Researcher: The target is a polyhydroxyalkanoic acid system protein from Alphaproteobacteria.

Its sequence: MSAPIELDIPHQLGKTAVRERLDGGIGKIGRLIPGGAQVEHRWEGDTMHFTVGAMGQTIGCRATVSDSNVHAIVDLPGFLGLFAGKIRDVIQQEAPKLLK

The starting minibinder, 79 residues long: MFLYLIVLIQIPFAMKAEGESDVKAMNDMFDVVVKYSKKDDSKKTIRKFLKDLEKVMRKHKVSDKYINMARRMVNKYLQ

Modelled complex:
Amino acid sequence: MSAPIELDIPHQLGKTAVRERLDGGIGKIGRLIPGGAQVEHRWEGDTMHFTVGAMGQTIGCRATVSDSNVHAIVDLPGFLGLFAGKIRDVIQQEAPKLLK
Amino acid sequence: MFLYLIVLIQIPFAMKAEGESDVKAMNDMFDVVVKYSKKDDSKKTIRKFLKDLEKVMRKHKVSDKYINMARRMVNKYLQ
């Protein structure tokens, strides 16, 4: 079992625009993964629950949207735990681009 | 926009599923991803990312199957 990645990603879009950006981003992920990755998401209030499943492994994400911040919790399968810091760094670089 | 994250997910998952648990290869691949995630998003930079990723994968003798997977993901992203 690996420790989850926890991030705060600031934005200046407001909740409605962020929700649209997150929904659109999920669609793009599905188109880029060859071999039938299973991508599912749902909203529970201001929190999006997002999963990517491929090859018997699952990454889970919970993103809570505020007026100026997105708080993300990412659950990695155990073998990716060795690389959690690098994965966090990439998310930290890429996620703000979605929220511009 | 999610190219680097998808590469971090899909290729290691495929390698893990086929029993290729080469931690050193994955570490070096992730270093390439981290390096390029900090650069601009130009098509030139993304093509260079693919070249450097392939170089690392060949260095560790990662099967061409995974190199071709990386090419397909990048080419689709660039379309």

What is the site like?

Modeller: It is largely hydrophobic. Target helices supply Ile29, Leu32, Phe79, Ile87 and Val90, alongside charged Lys86 and Glu94, while loops add Pro34, Met55 and Phe83. All structures and outcomes here are computed, not measured.

Researcher: Substitutions are in the binder, and the residues they touch are the target's. Each round is compared with the reference, the best design so far. What about phenylalanine 2 to threonine with lysine 16 to tryptophan?

Modeller: Phe2 rests on Gly25, Ile29 and Leu98, and Lys16 on Phe79. The pair is predicted to be deleterious. Thr2 keeps only Leu98, and although Trp16 adds Gln57 and Pro77, binder Phe13 loses Phe79, possibly through crowding.

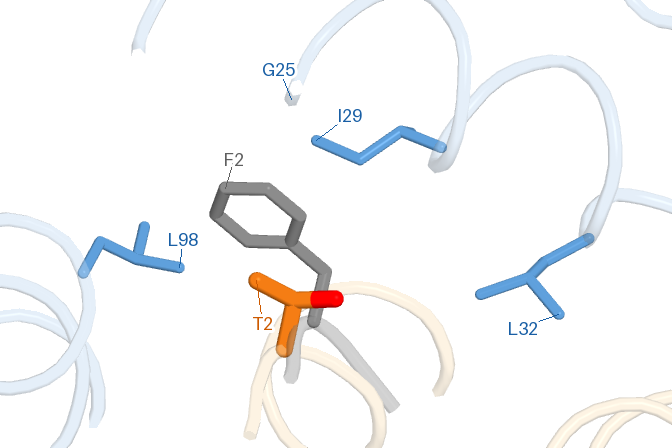
Phenylalanine 2 (gray) to threonine (orange), with target Gly25, Ile29 and Leu98 (blue). In every panel, a dashed line is a polar contact in that particular model; the discussion ignores those that don't recur across predictions.

Researcher: Tyrosine 4 to histidine and valine 23 to methionine?

Modeller: Tyr4 touches Glu94, while Val23 meets Leu82 and Phe83. This is predicted to be neutral. His4 hydrogen-bonds to Glu94 and Met23 loses Leu82, perhaps an even trade.

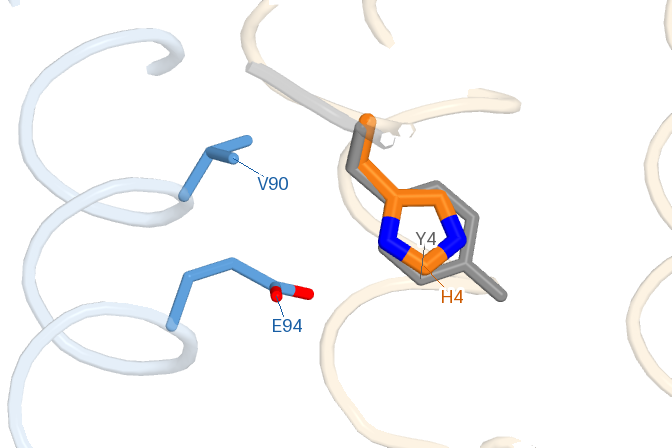
Tyrosine 4 to histidine, beside target Val90 and Glu94.

Researcher: Methionine 26 to phenylalanine with serine 37 to methionine?

Modeller: Met26 lies against Phe83, and Ser37 against Val90. The variant is predicted to bind worse. Phe26 adds Phe79 and Met37 adds Glu94, but binder Phe13 and Val34 lose contacts, so the bulk may disturb the fit.

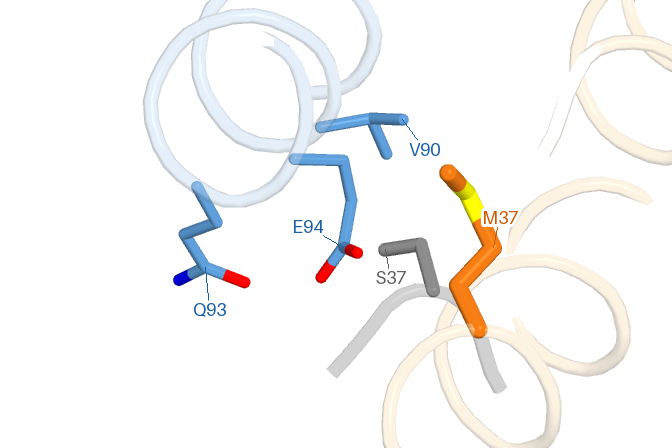
Serine 37 to methionine, near target Val90, Gln93 and Glu94.

Researcher: Phenylalanine 2 to leucine and methionine 73 to isoleucine?

Modeller: Phe2 covers Gly25, Ile29 and Leu98; Met73, in the fourth helix, touches Pro34. The effect is predicted to be neutral. Only the Leu98 contact goes, suggesting these hydrophobic replacements do similar work.

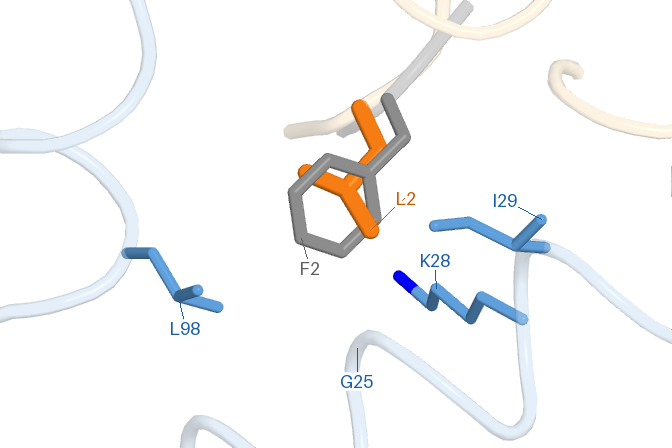
Phenylalanine 2 to leucine, near target Gly25, Ile29 and Leu98.

Researcher: How about phenylalanine 13 to methionine with lysine 16 to tyrosine?

Modeller: Phe13, in the first helix, spans Ala54, Met55, Gln57, Ile59, Pro77, Phe79 and Leu80; Lys16 touches Phe79. Together they are predicted to be neutral. Met13 gives up Met55, Pro77 and Phe79, but Tyr16 against Phe79 may compensate.

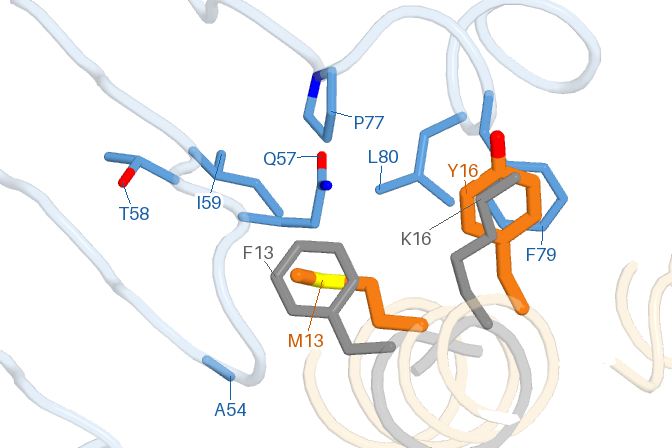
Phenylalanine 13 to methionine and lysine 16 to tyrosine, near target Ile59 and Phe79.

Researcher: Valine 23 to methionine with lysine 76 to tryptophan?

Modeller: Val23 meets Leu82 and Phe83; Lys76 touches Leu32 and hydrogen-bonds to Arg31's backbone. Predicted binding is about unchanged. Met23 keeps Phe83 and Trp76 keeps Leu32, so the hydrogen bond seems dispensable.

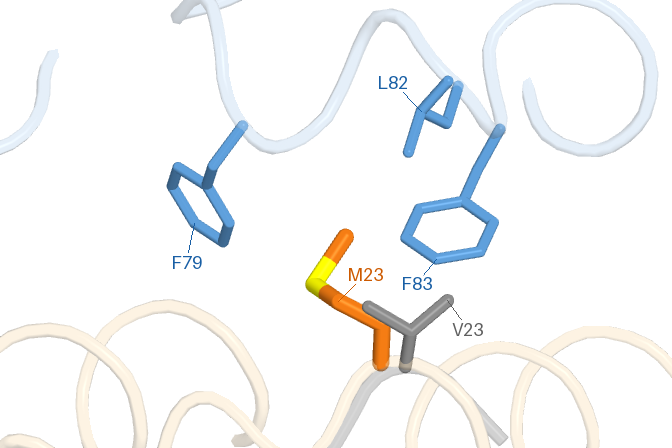
Valine 23 to methionine, beside target Leu82 and Phe83.

Researcher: Valine 34 to aspartate and aspartate 41 to leucine?

Modeller: Val34 leans on Lys86. Asp41, in a loop, forms a salt bridge with Lys97 near the like-charged Glu94. This is predicted to be strongly deleterious. No reliable bound arrangement emerges, so contacts cannot explain it.

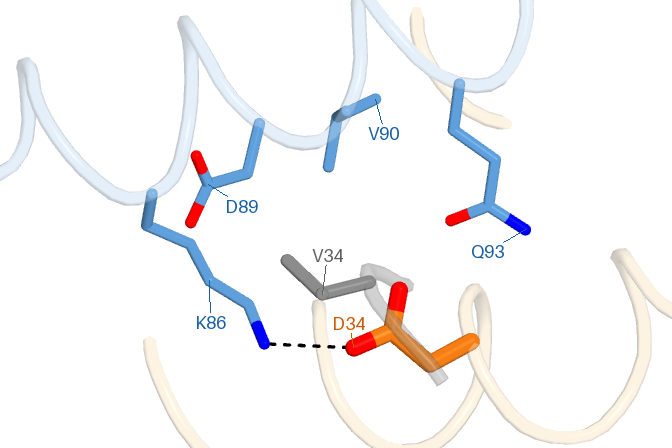
Valine 34 to aspartate, near target Lys86, Asp89 and Val90.

Researcher: Phenylalanine 2 to leucine with tyrosine 77 to tryptophan?

Modeller: Phe2 sits on Gly25, Ile29 and Leu98, and Tyr77 grazes Leu32. The round is predicted to be neutral. Leu2 exchanges Leu98 for Lys28 and Trp77 settles against Leu32, apparently giving comparable packing.

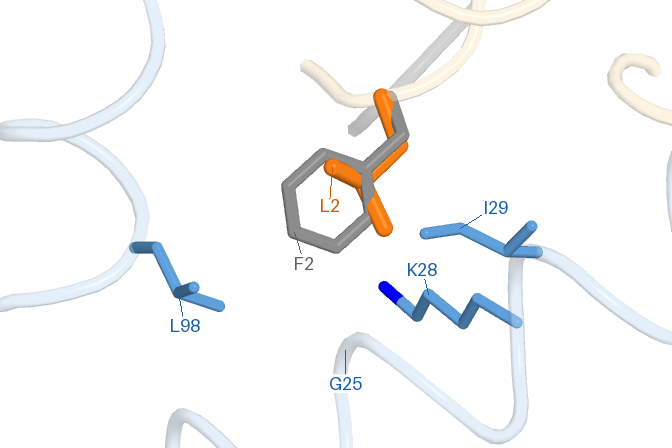
Phenylalanine 2 to leucine, near target Gly25, Lys28 and Ile29.

Researcher: Alanine 17 to tryptophan and asparagine 27 to tyrosine?

Modeller: Ala17 touches Met55, and Asn27 hydrogen-bonds to Lys86. This design is predicted to bind worse. Trp17 gains no new partner, while Tyr27 lies against Phe83 and Lys86 without the hydrogen bond, which packing may not replace.

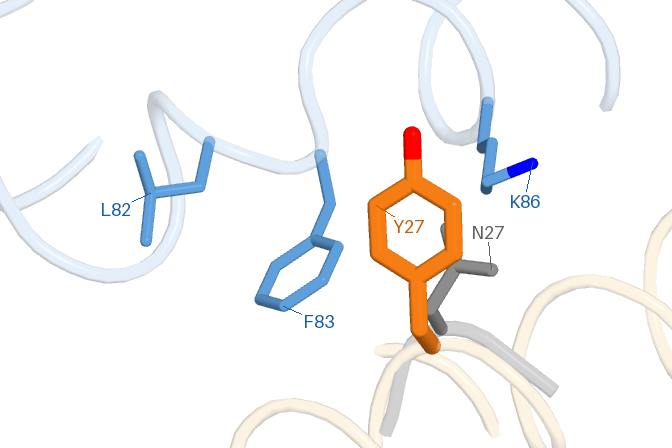
Asparagine 27 to tyrosine, beside target Phe83 and Lys86.

Researcher: Valine 34 to phenylalanine with serine 37 to leucine?

Modeller: From the second helix, Val34 meets Lys86 and Ser37 meets Val90. The variant is predicted to bind far worse. Its placement is too uncertain to read contacts; larger side chains may simply not fit here.

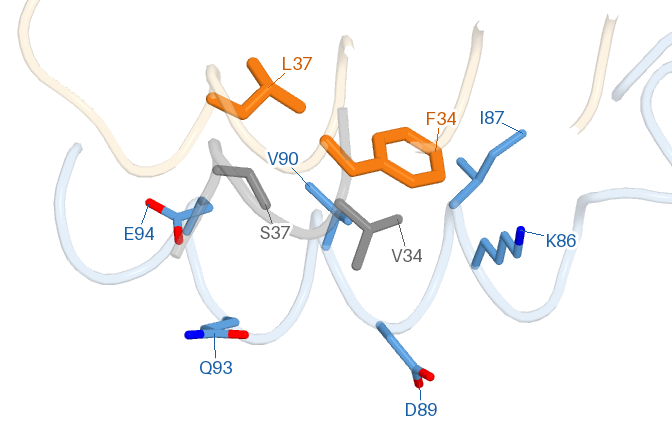
Valine 34 to phenylalanine and serine 37 to leucine, facing target Lys86 and Val90.

Researcher: Methionine 1 to glutamate and serine 37 to histidine?

Modeller: Met1 touches Lys97, and Ser37 touches Val90. These are predicted to be deleterious. Glu1 forms a salt bridge with Lys28 instead, and His37 reaches Gln93 as binder Lys38 loses it, perhaps through competition for space.

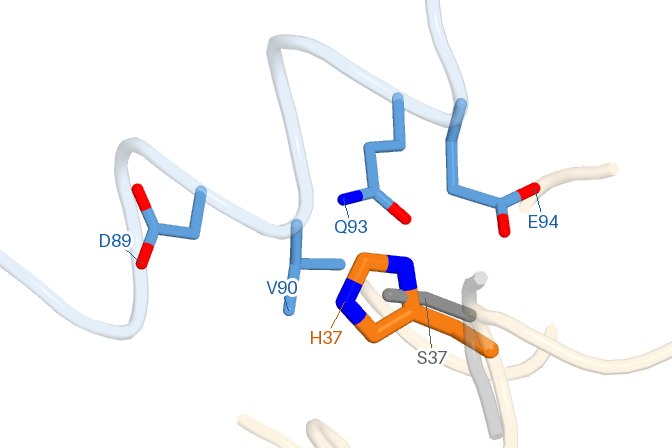
Serine 37 to histidine, near target Val90 and Gln93.

Researcher: Glutamine 10 to threonine with lysine 76 to asparagine?

Modeller: Gln10 and Lys76 hydrogen-bond to the backbones of Pro34 and Arg31 respectively, and Lys76 also touches Leu32. The pair is predicted to be beneficial, replacing the starting design as the reference. Thr10 rests on Pro34, while Asn76 has no lasting contact. Contacts are mostly lost, so they don't explain the gain.

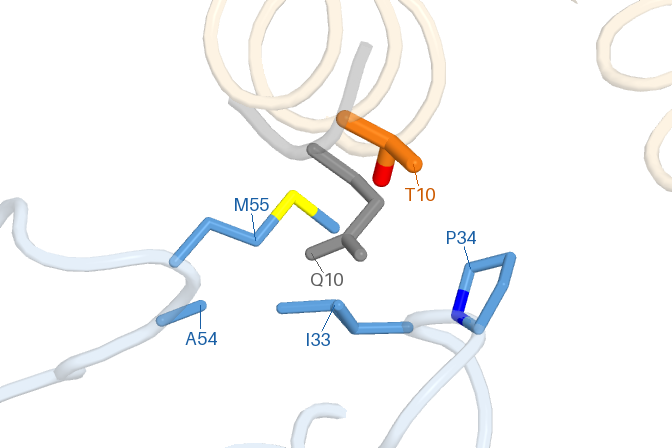
Glutamine 10 to threonine, near target Ile33, Pro34 and Met55.

Researcher: Leucine 3 to asparagine and aspartate 31 to tyrosine?

Modeller: Leu3 brushes Glu94, and Asp31 makes a salt bridge with Lys86. The result is predicted to bind much worse. Asn3 only skims Leu32, and Tyr31 hardly reaches Lys86. Losing the charge pair is a likely cause.

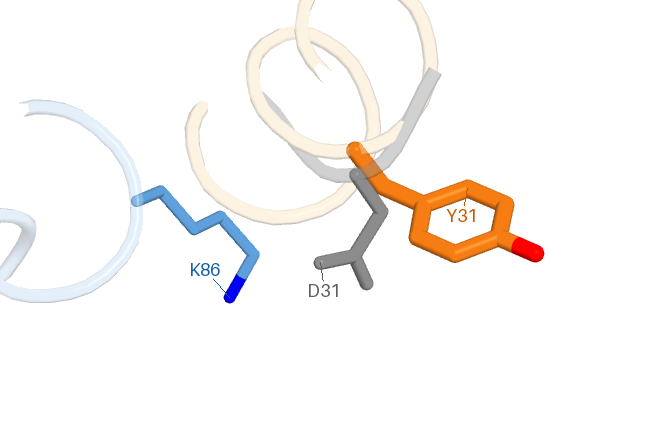
Aspartate 31 to tyrosine, beside target Lys86.

Researcher: Leucine 5 to alanine with proline 12 to valine?

Modeller: Leu5 contacts Val90, Ile91 and Glu94; Pro12 grazes Phe79 and Leu80. This is predicted to bind better and becomes the reference. Ala5 merely brushes Val90, Val12 stays peripheral, and binder Phe2 gains Glu94 and Ala95. Proline disrupts helical hydrogen bonding, so its removal may steady the first helix.

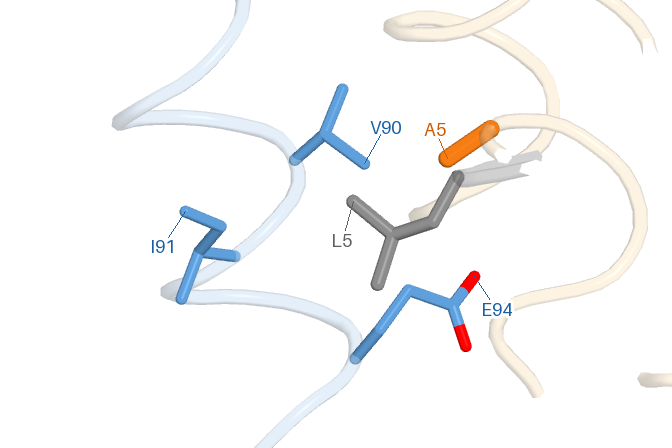
Leucine 5 to alanine, near target Val90, Ile91 and Glu94.

Researcher: Threonine 10 to leucine and lysine 16 to tyrosine?

Modeller: Thr10 now lightly touches Ile33, Pro34 and Met55, with Lys16 on Phe79. The combination is predicted to be strongly deleterious. Leu10 presses on Ile33 and Tyr16 keeps Phe79, but binder Ile9, Phe13 and Phe30 lose contacts. Leucine may wedge the surfaces apart, though it isn't tested alone.

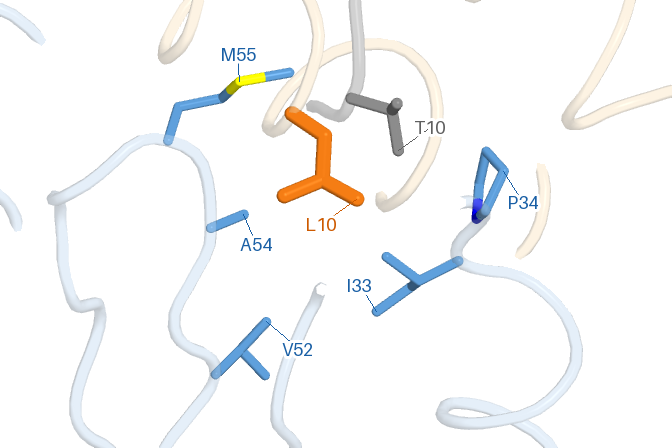
Threonine 10 to leucine, near target Ile33, Pro34 and Met55.

Researcher: Phenylalanine 2 to isoleucine with aspartate 41 to glutamate?

Modeller: Phe2 now lies on Ile91, Glu94 and Ala95, and Asp41 is near Glu94. The design is predicted to bind far worse. Ile2 moves to Ile29 and Leu32, binder Met1 loses its backbone hydrogen bond to Glu94, and Glu41 still faces a like charge. The binder's tip may lose its anchorage.

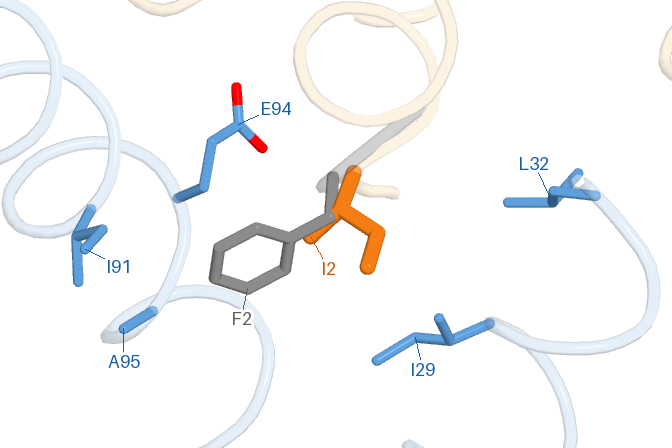
Phenylalanine 2 to isoleucine, among target Ile29, Leu32, Ile91 and Ala95.

Researcher: Phenylalanine 13 to valine and asparagine 27 to tyrosine?

Modeller: Phe13 covers its broad patch, and Asn27 hydrogen-bonds to Lys86. This is predicted to be highly deleterious. Val13 loses Ala54, Ile59 and Pro77, probably for lack of reach. Tyr27 touches Phe83 and Lys86 but bonds to Leu82's backbone instead. Either substitution could contribute.

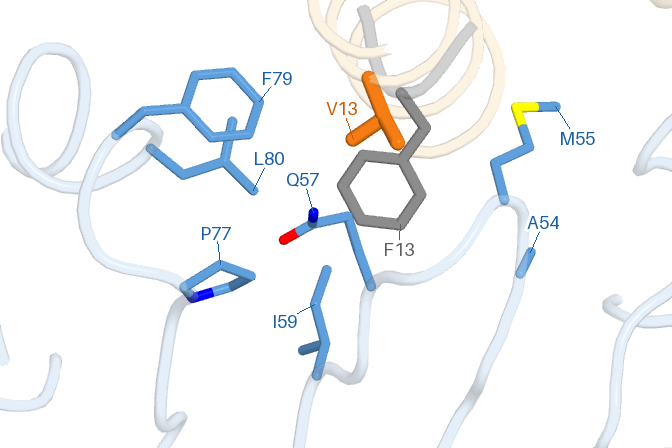
Phenylalanine 13 to valine, among target Met55, Ile59, Pro77 and Phe79.

Researcher: Alanine 5 to leucine with valine 12 to alanine?

Modeller: Ala5 skims Val90, as Val12 does Phe79 and Leu80. The pair is predicted to be beneficial and is carried forward. Leu5 nestles against Ile87 and Val90, while Ala12 remains peripheral. Restored hydrophobic packing and alanine's preference for helices may both help.

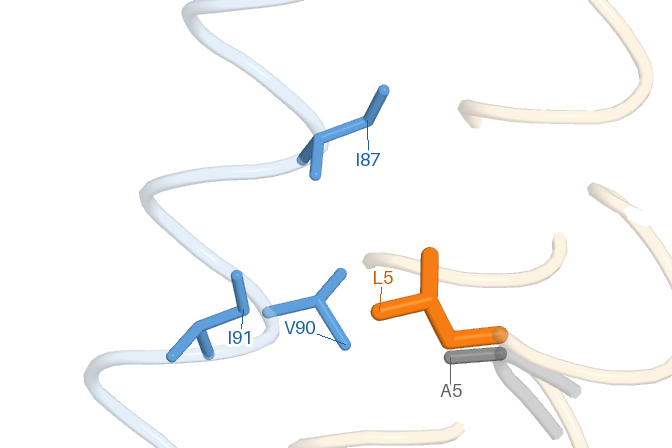
Alanine 5 to leucine, near target Ile87, Val90 and Ile91.

Researcher: Leucine 5 to tyrosine and serine 37 to arginine?

Modeller: Leu5 meets Ile87 and Val90; Ser37 meets Val90, Gln93 and Glu94. The variant is predicted to bind much worse. Tyr5 keeps only Val90, Arg37 just hydrogen-bonds to Gln93, and binder Phe2 loses Ile91 and Ala95. The added bulk plausibly prevents a close fit.

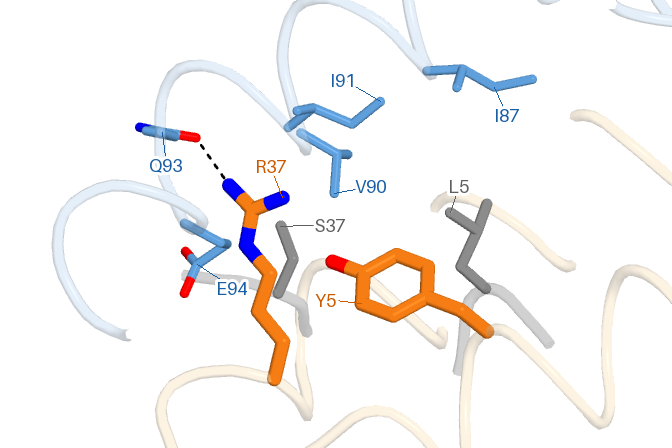
Serine 37 to arginine and leucine 5 to tyrosine, near target Ile87, Val90 and Gln93.

Researcher: Which design is best overall?

Modeller: The reference from round 18: MFLYLIVLITIAFAMKAEGESDVKAMNDMFDVVVKYSKKDDSKKTIRKFLKDLEKVMRKHKVSDKYINMARRMVNNYLQ

It is predicted to bind far better than the start, with a confidently modelled interface. It carries glutamine 10 to threonine, proline 12 to alanine and lysine 76 to asparagine. With Leu5 restored, it differs from the round 12 reference only at position 12, so alanine replacing proline accounts for the predicted gain between them.

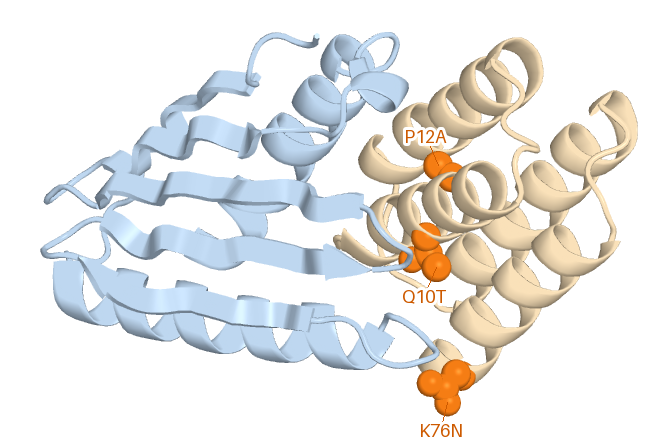
The final complex, with the target pale blue, the binder pale orange and changed side chains as orange spheres.

Researcher: What does this target want from a binder?

Modeller: The predictions favor a hydrophobic face on two helices. In the first, binder Phe2 meets target Ile91 and Ala95, Leu5 meets Ile87 and Val90, Ile6 meets Ile29 and Leu32, and Ile9 meets Ile59. Position 13 appears to need a large hydrophobic side chain, with compact threonine at 10 and helix-friendly alanine at 12.

In the second, binder Met26 and Phe30 cover target Phe83, polar Asn27 and acidic Asp31 engage Lys86, and small Val33, Val34 and Ser37 fit against Val90.

The predictions disfavor proline at 12. They also argue against bulk at 37, aspartate or phenylalanine at 34, tyrosine at 5, 27 or 31, leucine at 10, and beta-branched residues at 2 or 13, although each of those is inferred from paired substitutions.